# Substitutions in an antibody Fv against a Bacteroidota NIPSNAP protein

Target, a NIPSNAP protein from Bacteroidota (possibly one domain; residues unprefixed): MKNIKKGIIEIRTYHLKENSGKLFHKIINEKSIPMHKRWNICVLAYGNSITDQDSYFLVRHYQNIEEKKISQDSFYGSDEWKLGPRESIISFIENSIDIVIPFNKEIKTILINLNIK

Starting Fv (heavy chain H:, light chain L:, each numbered sequentially): VH: DVQLQESGPSLVKPSQTLSLTCSVTGDSMRSERSSWIRKFPGNRLEYMGFVSKSGSAYYNPSLKSRISITRDTSKNQYYLDLNSVTTEDTATYYCANGEPEYWGQGTLVTVSA VL: DIVLTQSPATLSVTPGNSVSLSCRASQSVSFDLHWYQQKSHESPRLLIKYLIQSLSGIPSRFSGSGSGTDFTLSINSVETEDFGMYFCQQVETLFRTFGGGTKLEIK

A model of the two together, with the target as the first chain:
Amino acid sequence: MKNIKKGIIEIRTYHLKENSGKLFHKIINEKSIPMHKRWNICVLAYGNSITDQDSYFLVRHYQNIEEKKISQDSFYGSDEWKLGPRESIISFIENSIDIVIPFNKEIKTILINLNIK
Amino acid sequence: DVQLQESGPSLVKPSQTLSLTCSVTGDSMRSERSSWIRKFPGNRLEYMGFVSKSGSAYYNPSLKSRISITRDTSKNQYYLDLNSVTTEDTATYYCANGEPEYWGQGTLVTVSA
Amino acid sequence: DIVLTQSPATLSVTPGNSVSLSCRASQSVSFDLHWYQQKSHESPRLLIKYLIQSLSGIPSRFSGSGSGTDFTLSINSVETEDFGMYFCQQVETLFRTFGGGTKLEIK
């Protein structure tokens, strides 16, 4: 990773429509993750819950809460998102919950090693 | 809650421009795709194109030189202009929003001398 | 250019029986496929988006399946209100191409 030593970790979880978890993961992996890379958004981990394929997590790093807001307003407000993966992604989501915690280098290392593709 | 209504002429002469208006009510500014779709005699559907919320337009390549889709946010309207029409452009024209899950009633436009 | 071929062009069925409507793409459209119903004198109605997702209010007897180039709309125990035209649409590209349609009619 770059010289990131501080910040926040956003843990976003989704509850998905019944039996959509496998397709949802394909969408995230093929459409969402490449777009995050193009936008220089740090994704630490993502994937299905091992006990429930229709529960999904996305873990991202930001420098602070203000950067998170600016980054997400720009990313989700873009034509690339709105005309690209938005509808295919949000159509599977029944609800989502975000938890934001302080950055920890050890947590980052563990999460990056857990990435499921 | 989103409702769409097409308006414009029902008869257009060949070589003229077909101009249609879609009036949108409800949450008029939420849709990312404001589309025009037409159904020909014989039940074939053609996706003509859309204008995005930001004002960028995207067109079916078969129509690209003849079509313009624009919007006026202040009036909650968007528009179709189809230039140089022929009798093959006779169809029912729909405005539609979203994927689209919201459709107008459609308006029959006949191109005839 | 992506071409969607729907077959059969017309499908006759007795109410209560089940049917499958086919949509085939000239190249892969992954799972980016929508299904519509259009009854006489009505606008098209989106039934299923992104292969498997039924819209609110769509009866559970409608379901979508397939992948890549071969897609199926299944209607279990067809009811009299189900007769009409059915269209598939690919939405992988911004051209959002429709298939030619299948007419479902009473036998």

All structures and changes in binding described here are computed predictions, not measurements.

## H:S54R and L:Q53T

This variant ranks worse than the starting design, which remains the current lead. In the lead, H:S54 in CDR-H2 hydrogen-bonds to D79, while L:Q53 in CDR-L2 hydrogen-bonds to K17 and S91 and rests against S91 and F92. Arginine may be too long for the first site, or threonine too short for the second, but the variant has no reliable modelled placement to check.

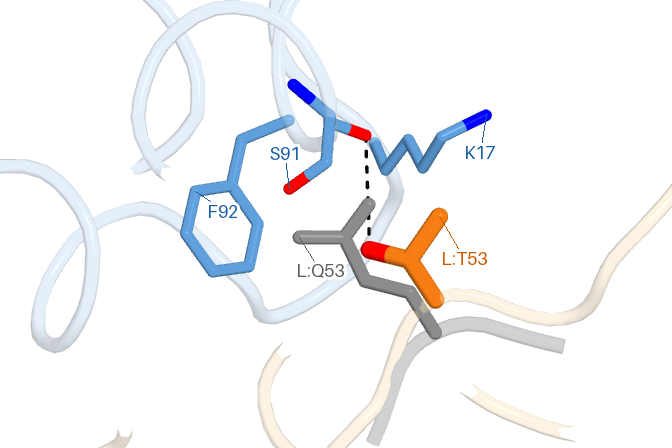
L:Q53T beside K17, S91 and F92, with the old side chain gray, the new one orange and target residues blue. Dashes in these pictures mark polar contacts in a single prediction; some don't hold up in repeat predictions, and the text doesn't count them.

## H:F50L

H:F50L ranks better and becomes the current lead. This CDR-H2 position touches L83 as either phenylalanine or leucine, so the differences lie around it. H:S52 and H:Y58 gain hydrogen bonds to D79 and L:L94 reaches L83, although L:Y50 loses F92. The smaller hydrophobic side chain plausibly lets its neighbours settle closer to the target.

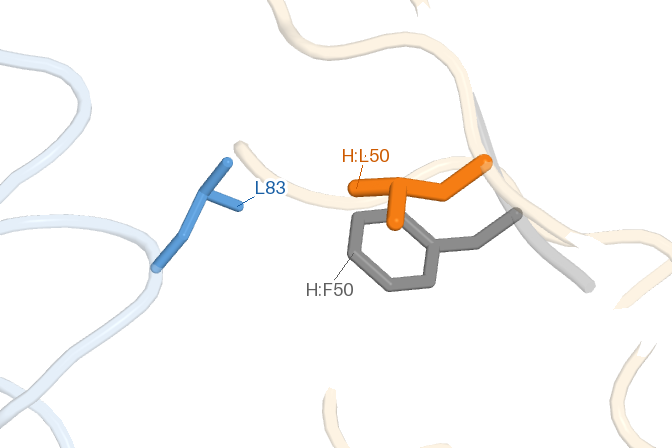
H:F50L next to target L83.

## H:R33N and L:Y50F

The pair ranks far worse and is dropped. In the lead, H:R33 in CDR-H1 lies against L83 and hydrogen-bonds to its backbone, and L:Y50 in CDR-L2 covers E87 and S88. Asparagine shortens one side chain and phenylalanine removes the hydroxyl from the other. The resulting complex is too uncertain to show which matters.

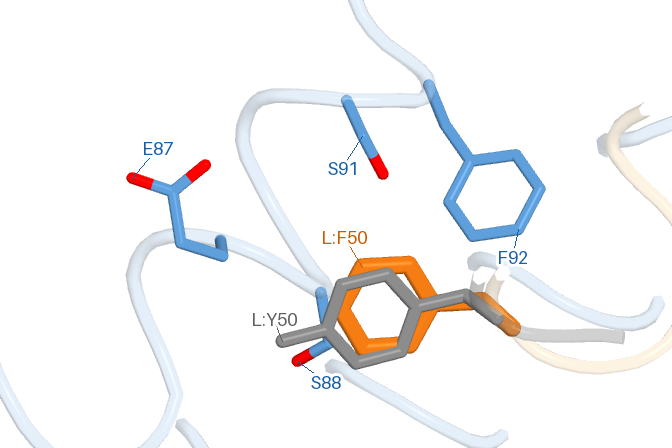
L:Y50F with target E87, S88, S91 and F92.

## H:R33W and H:S52Y

These substitutions also rank far worse than the current lead. They replace the H:R33 contact with L83 and the H:S52 hydrogen bond to D79. Two large rings might crowd this stretch of helix, though no dependable structure supports that guess.

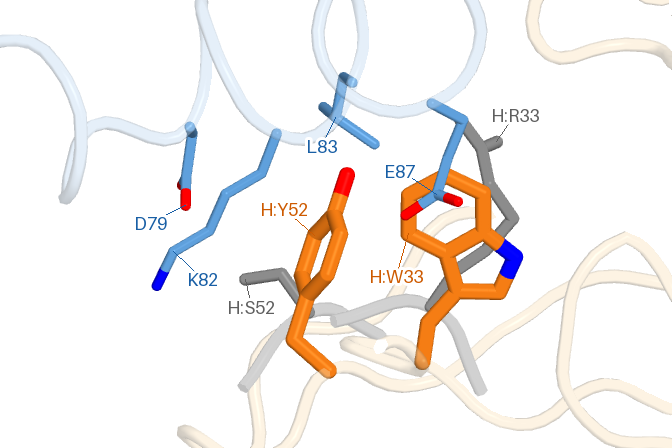
H:S52Y and H:R33W near target D79, K82, L83 and E87.

## H:L50K and L:S30T

The variant ranks far worse, so the lead stands. H:L50K puts a charge where leucine meets hydrophobic L83, which could be costly. L:S30T adds a methyl group to a CDR-L1 serine that hydrogen-bonds to E30. The model cannot place this Fv with confidence, and the two effects remain entangled.

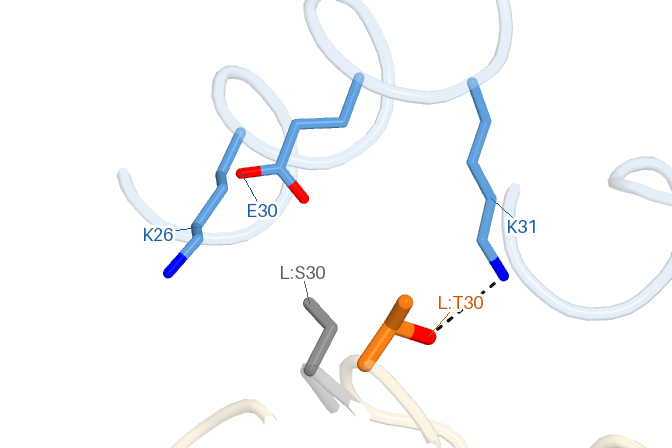
L:S30T near target K26, E30 and K31.

## H:Y58M and L:Y50K

Together these rank far worse and are set aside. H:Y58 in CDR-H2 supplies a hydrogen bond to D79 and contact with L83, and L:Y50 lies over E87 and S88. Both rings give way to flexible chains. Lysine could in principle pair with E87, but no trustworthy binding arrangement emerges.

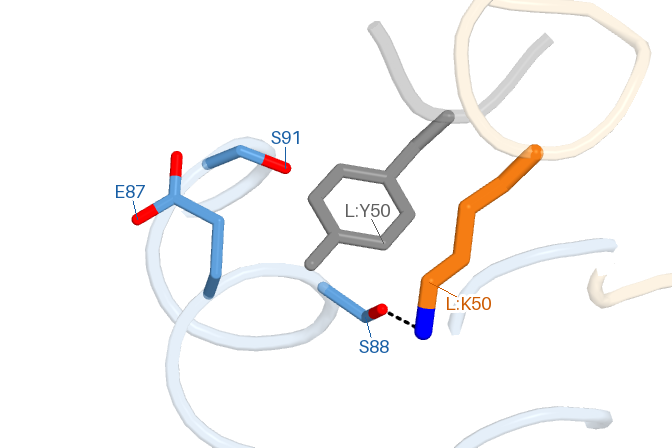
L:Y50K beside target E87, S88 and S91.

## H:S56T and L:Q53L

This pair ranks far better, and both substitutions enter the current lead. H:56 in CDR-H2 only grazes D79 before and after. L:L53 gives up the glutamine's hydrogen bond to K17 but stays against S91 and F92. Nearby, L:K49 gains a hydrogen bond to S91 and L:Y50 regains F92. A nonpolar neighbour may suit the F92 ring, although neither substitution is tested alone.

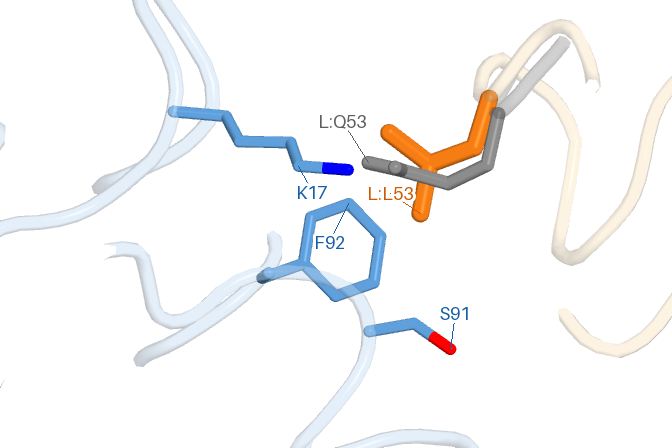
L:Q53L with target K17, S91 and F92.

## H:S52L

H:S52L ranks about the same as the lead and is not kept. The serine's hydrogen bond to D79 is exchanged for leucine packing against D79 and L83. L:Y50 gains S91, but H:L50 loses L83 and L:K49 loses a salt bridge to E87. The gains and losses appear to cancel.

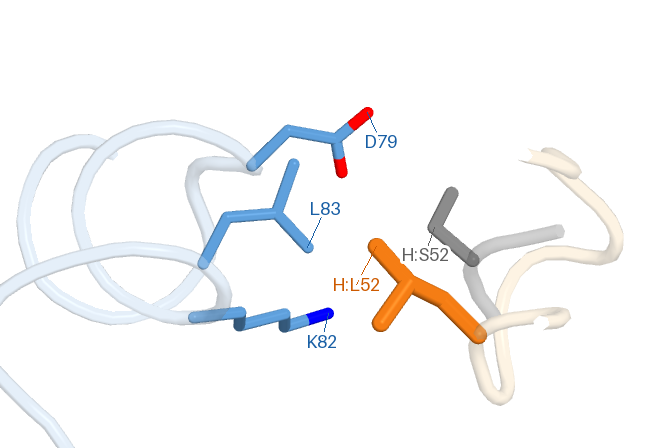
H:S52L near target D79, K82 and L83.

## H:L50Y and L:K49S

The combination ranks far worse, leaving the lead unchanged. H:Y50 still touches L83, but at framework position L:49, serine retains neither the salt bridge to E87 nor the hydrogen bond to S91. L:I52 gains S20, while the heavy chain loses the H:E32 salt bridge to K82, the H:R33 packing against L83 and the H:S52 bond to D79. A ring at H:50 may push its neighbours away, but the missing lysine could matter as much.

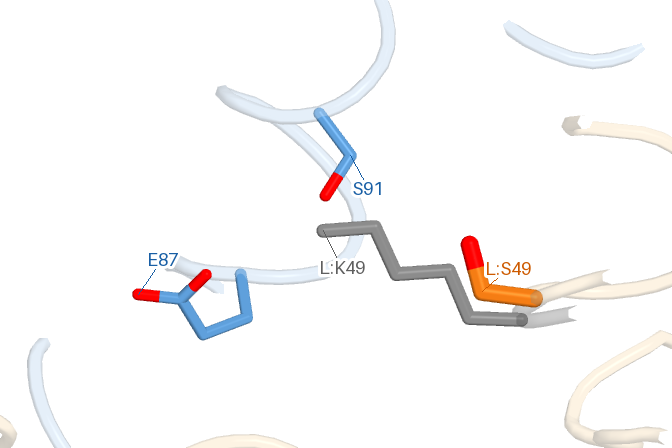
L:K49S beside target E87 and S91.

## L:D32F

L:D32F ranks better and is carried forward. The CDR-L1 aspartate forms a salt bridge with K31, whereas phenylalanine lies against I27, K31 and S88. K31 finds a new acidic partner in L:E92. L:F31 gains F92 and L:Y50 gains S91, though L:S30 loses its bond to E30. The likely benefit is nonpolar contact between the target's helices while K31 stays paired.

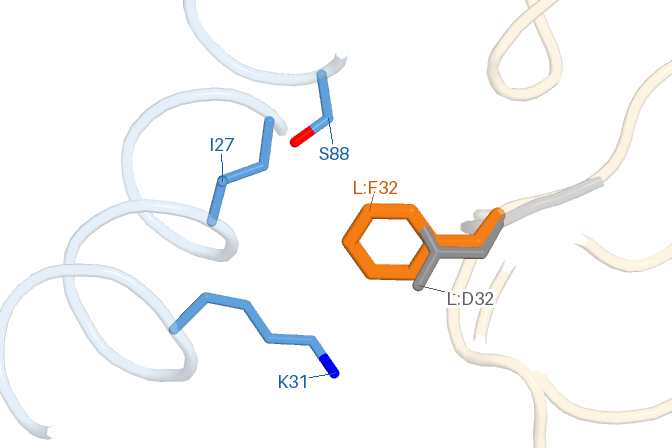
L:D32F among target I27, K31 and S88.

## L:I52F

This substitution ranks worse and is discarded. Isoleucine at this CDR-L2 position touches L23 and F92, but phenylalanine keeps only L23, and L:F31 loses F92 too. The larger ring seems to fit this hydrophobic patch less well.

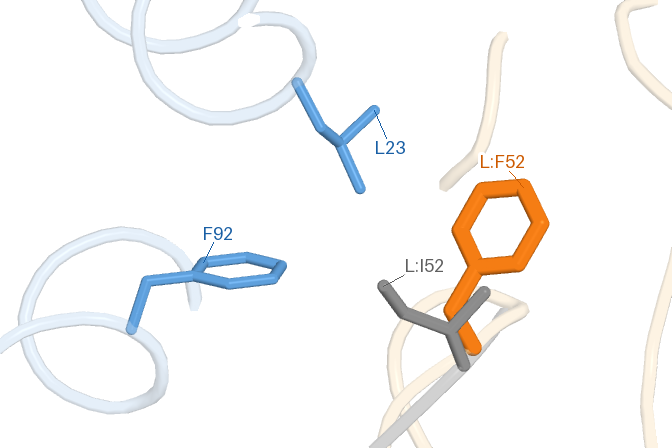
L:I52F next to target L23 and F92.

## L:F32I

L:F32I ranks level with the current lead, so phenylalanine stays. Isoleucine touches L23 instead of I27, K31 and S88. L:I52 gains S20, but L:F31 loses L23, K26 and F92. These contacts do not explain the tie, which suggests that nonpolar character matters more here than a ring.

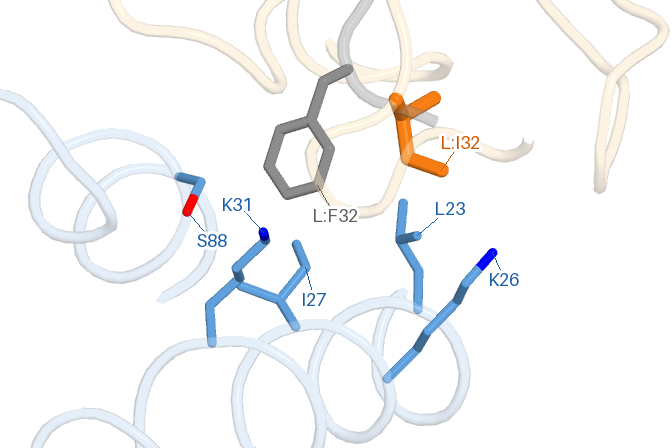
L:F32I with target L23, K26, I27, K31 and S88.

## L:Y50H and L:E92Q

The variant ranks worse and is not adopted. Tyrosine spans E87, S88, S91 and F92, while the smaller histidine reaches only S88 and F92. In CDR-L3, neutral L:Q92 just brushes K31, where glutamate makes a salt bridge. Either loss could account for the result.

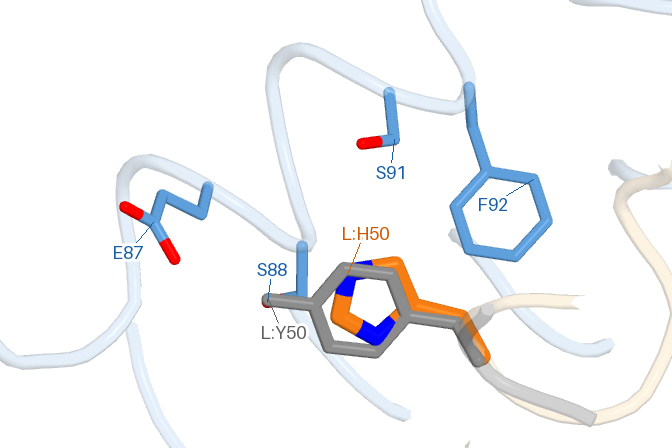
L:Y50H beside target E87, S88, S91 and F92.

## L:L53M

Methionine here ranks worse, and leucine is retained. Both touch S91 and F92, but L:I52 loses F92 in the variant. Leucine's branched shape may support the local packing better than a flexible chain.

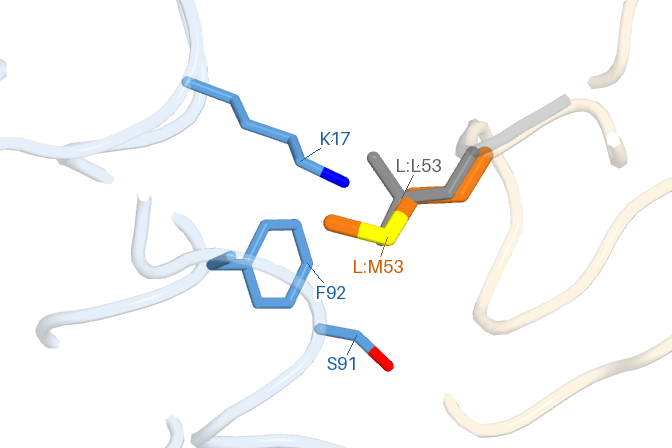
L:L53M near target K17, S91 and F92.

## H:R33Y and H:Y58V

This pair ranks better and becomes the current lead. Where arginine hydrogen-bonds to the L83 backbone, H:Y33 bonds to the K82 backbone and leans against E87. H:V58 has no persistent target contact, but H:T56 takes over both of the old tyrosine's roles, bonding to D79 and touching L83. H:E99 also gains a hydrogen bond to S91. The H:E32 salt bridge to K82, the H:L50 contact with L83 and the H:S52 bond to D79 disappear. The heavy chain appears to reseat itself, and neither substitution can be credited alone.

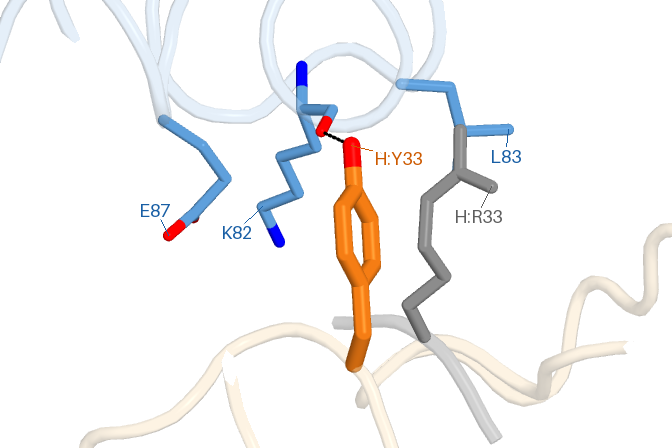
H:R33Y with target K82, L83 and E87.

## The final design

The best design overall: VH: DVQLQESGPSLVKPSQTLSLTCSVTGDSMRSEYSSWIRKFPGNRLEYMGLVSKSGTAVYNPSLKSRISITRDTSKNQYYLDLNSVTTEDTATYYCANGEPEYWGQGTLVTVSA VL: DIVLTQSPATLSVTPGNSVSLSCRASQSVSFFLHWYQQKSHESPRLLIKYLILSLSGIPSRFSGSGSGTDFTLSINSVETEDFGMYFCQQVETLFRTFGGGTKLEIK

It carries H:R33Y, H:F50L, H:S56T, H:Y58V, L:D32F and L:Q53L. It ranks far better than the start, and its interface is predicted with confidence.

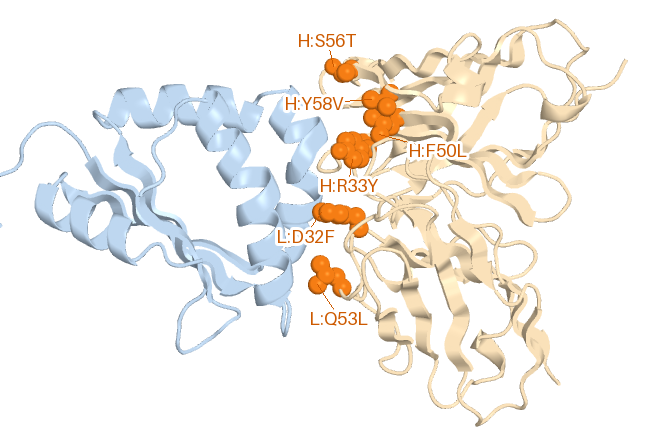
The final complex, with the target pale blue, the binder pale orange and side chains that differ from the start as orange spheres.

## What this target wants

The predictions favor a largely nonpolar light-chain surface over L23, I27 and F92, formed by L:F31, L:I52, L:L53 and phenylalanine or isoleucine at L:32. L:Y50 covers the helix from E87 to F92, with polar support from L:K49 at S91 and acidic L:E92 at K31.

Around D79, K82 and L83, they favor small hydroxyl side chains at H:54 and H:56, leucine at H:50, and tyrosine at H:33 together with valine at H:58. L:L94 adds nonpolar contact with L83.

They disfavor phenylalanine at L:52, methionine at L:53 and a return to aspartate at L:32 or phenylalanine at H:50. Replacing L:Y50, L:K49 or L:E92, or putting lysine or tyrosine at H:50, also looks risky, though that evidence comes only from paired substitutions.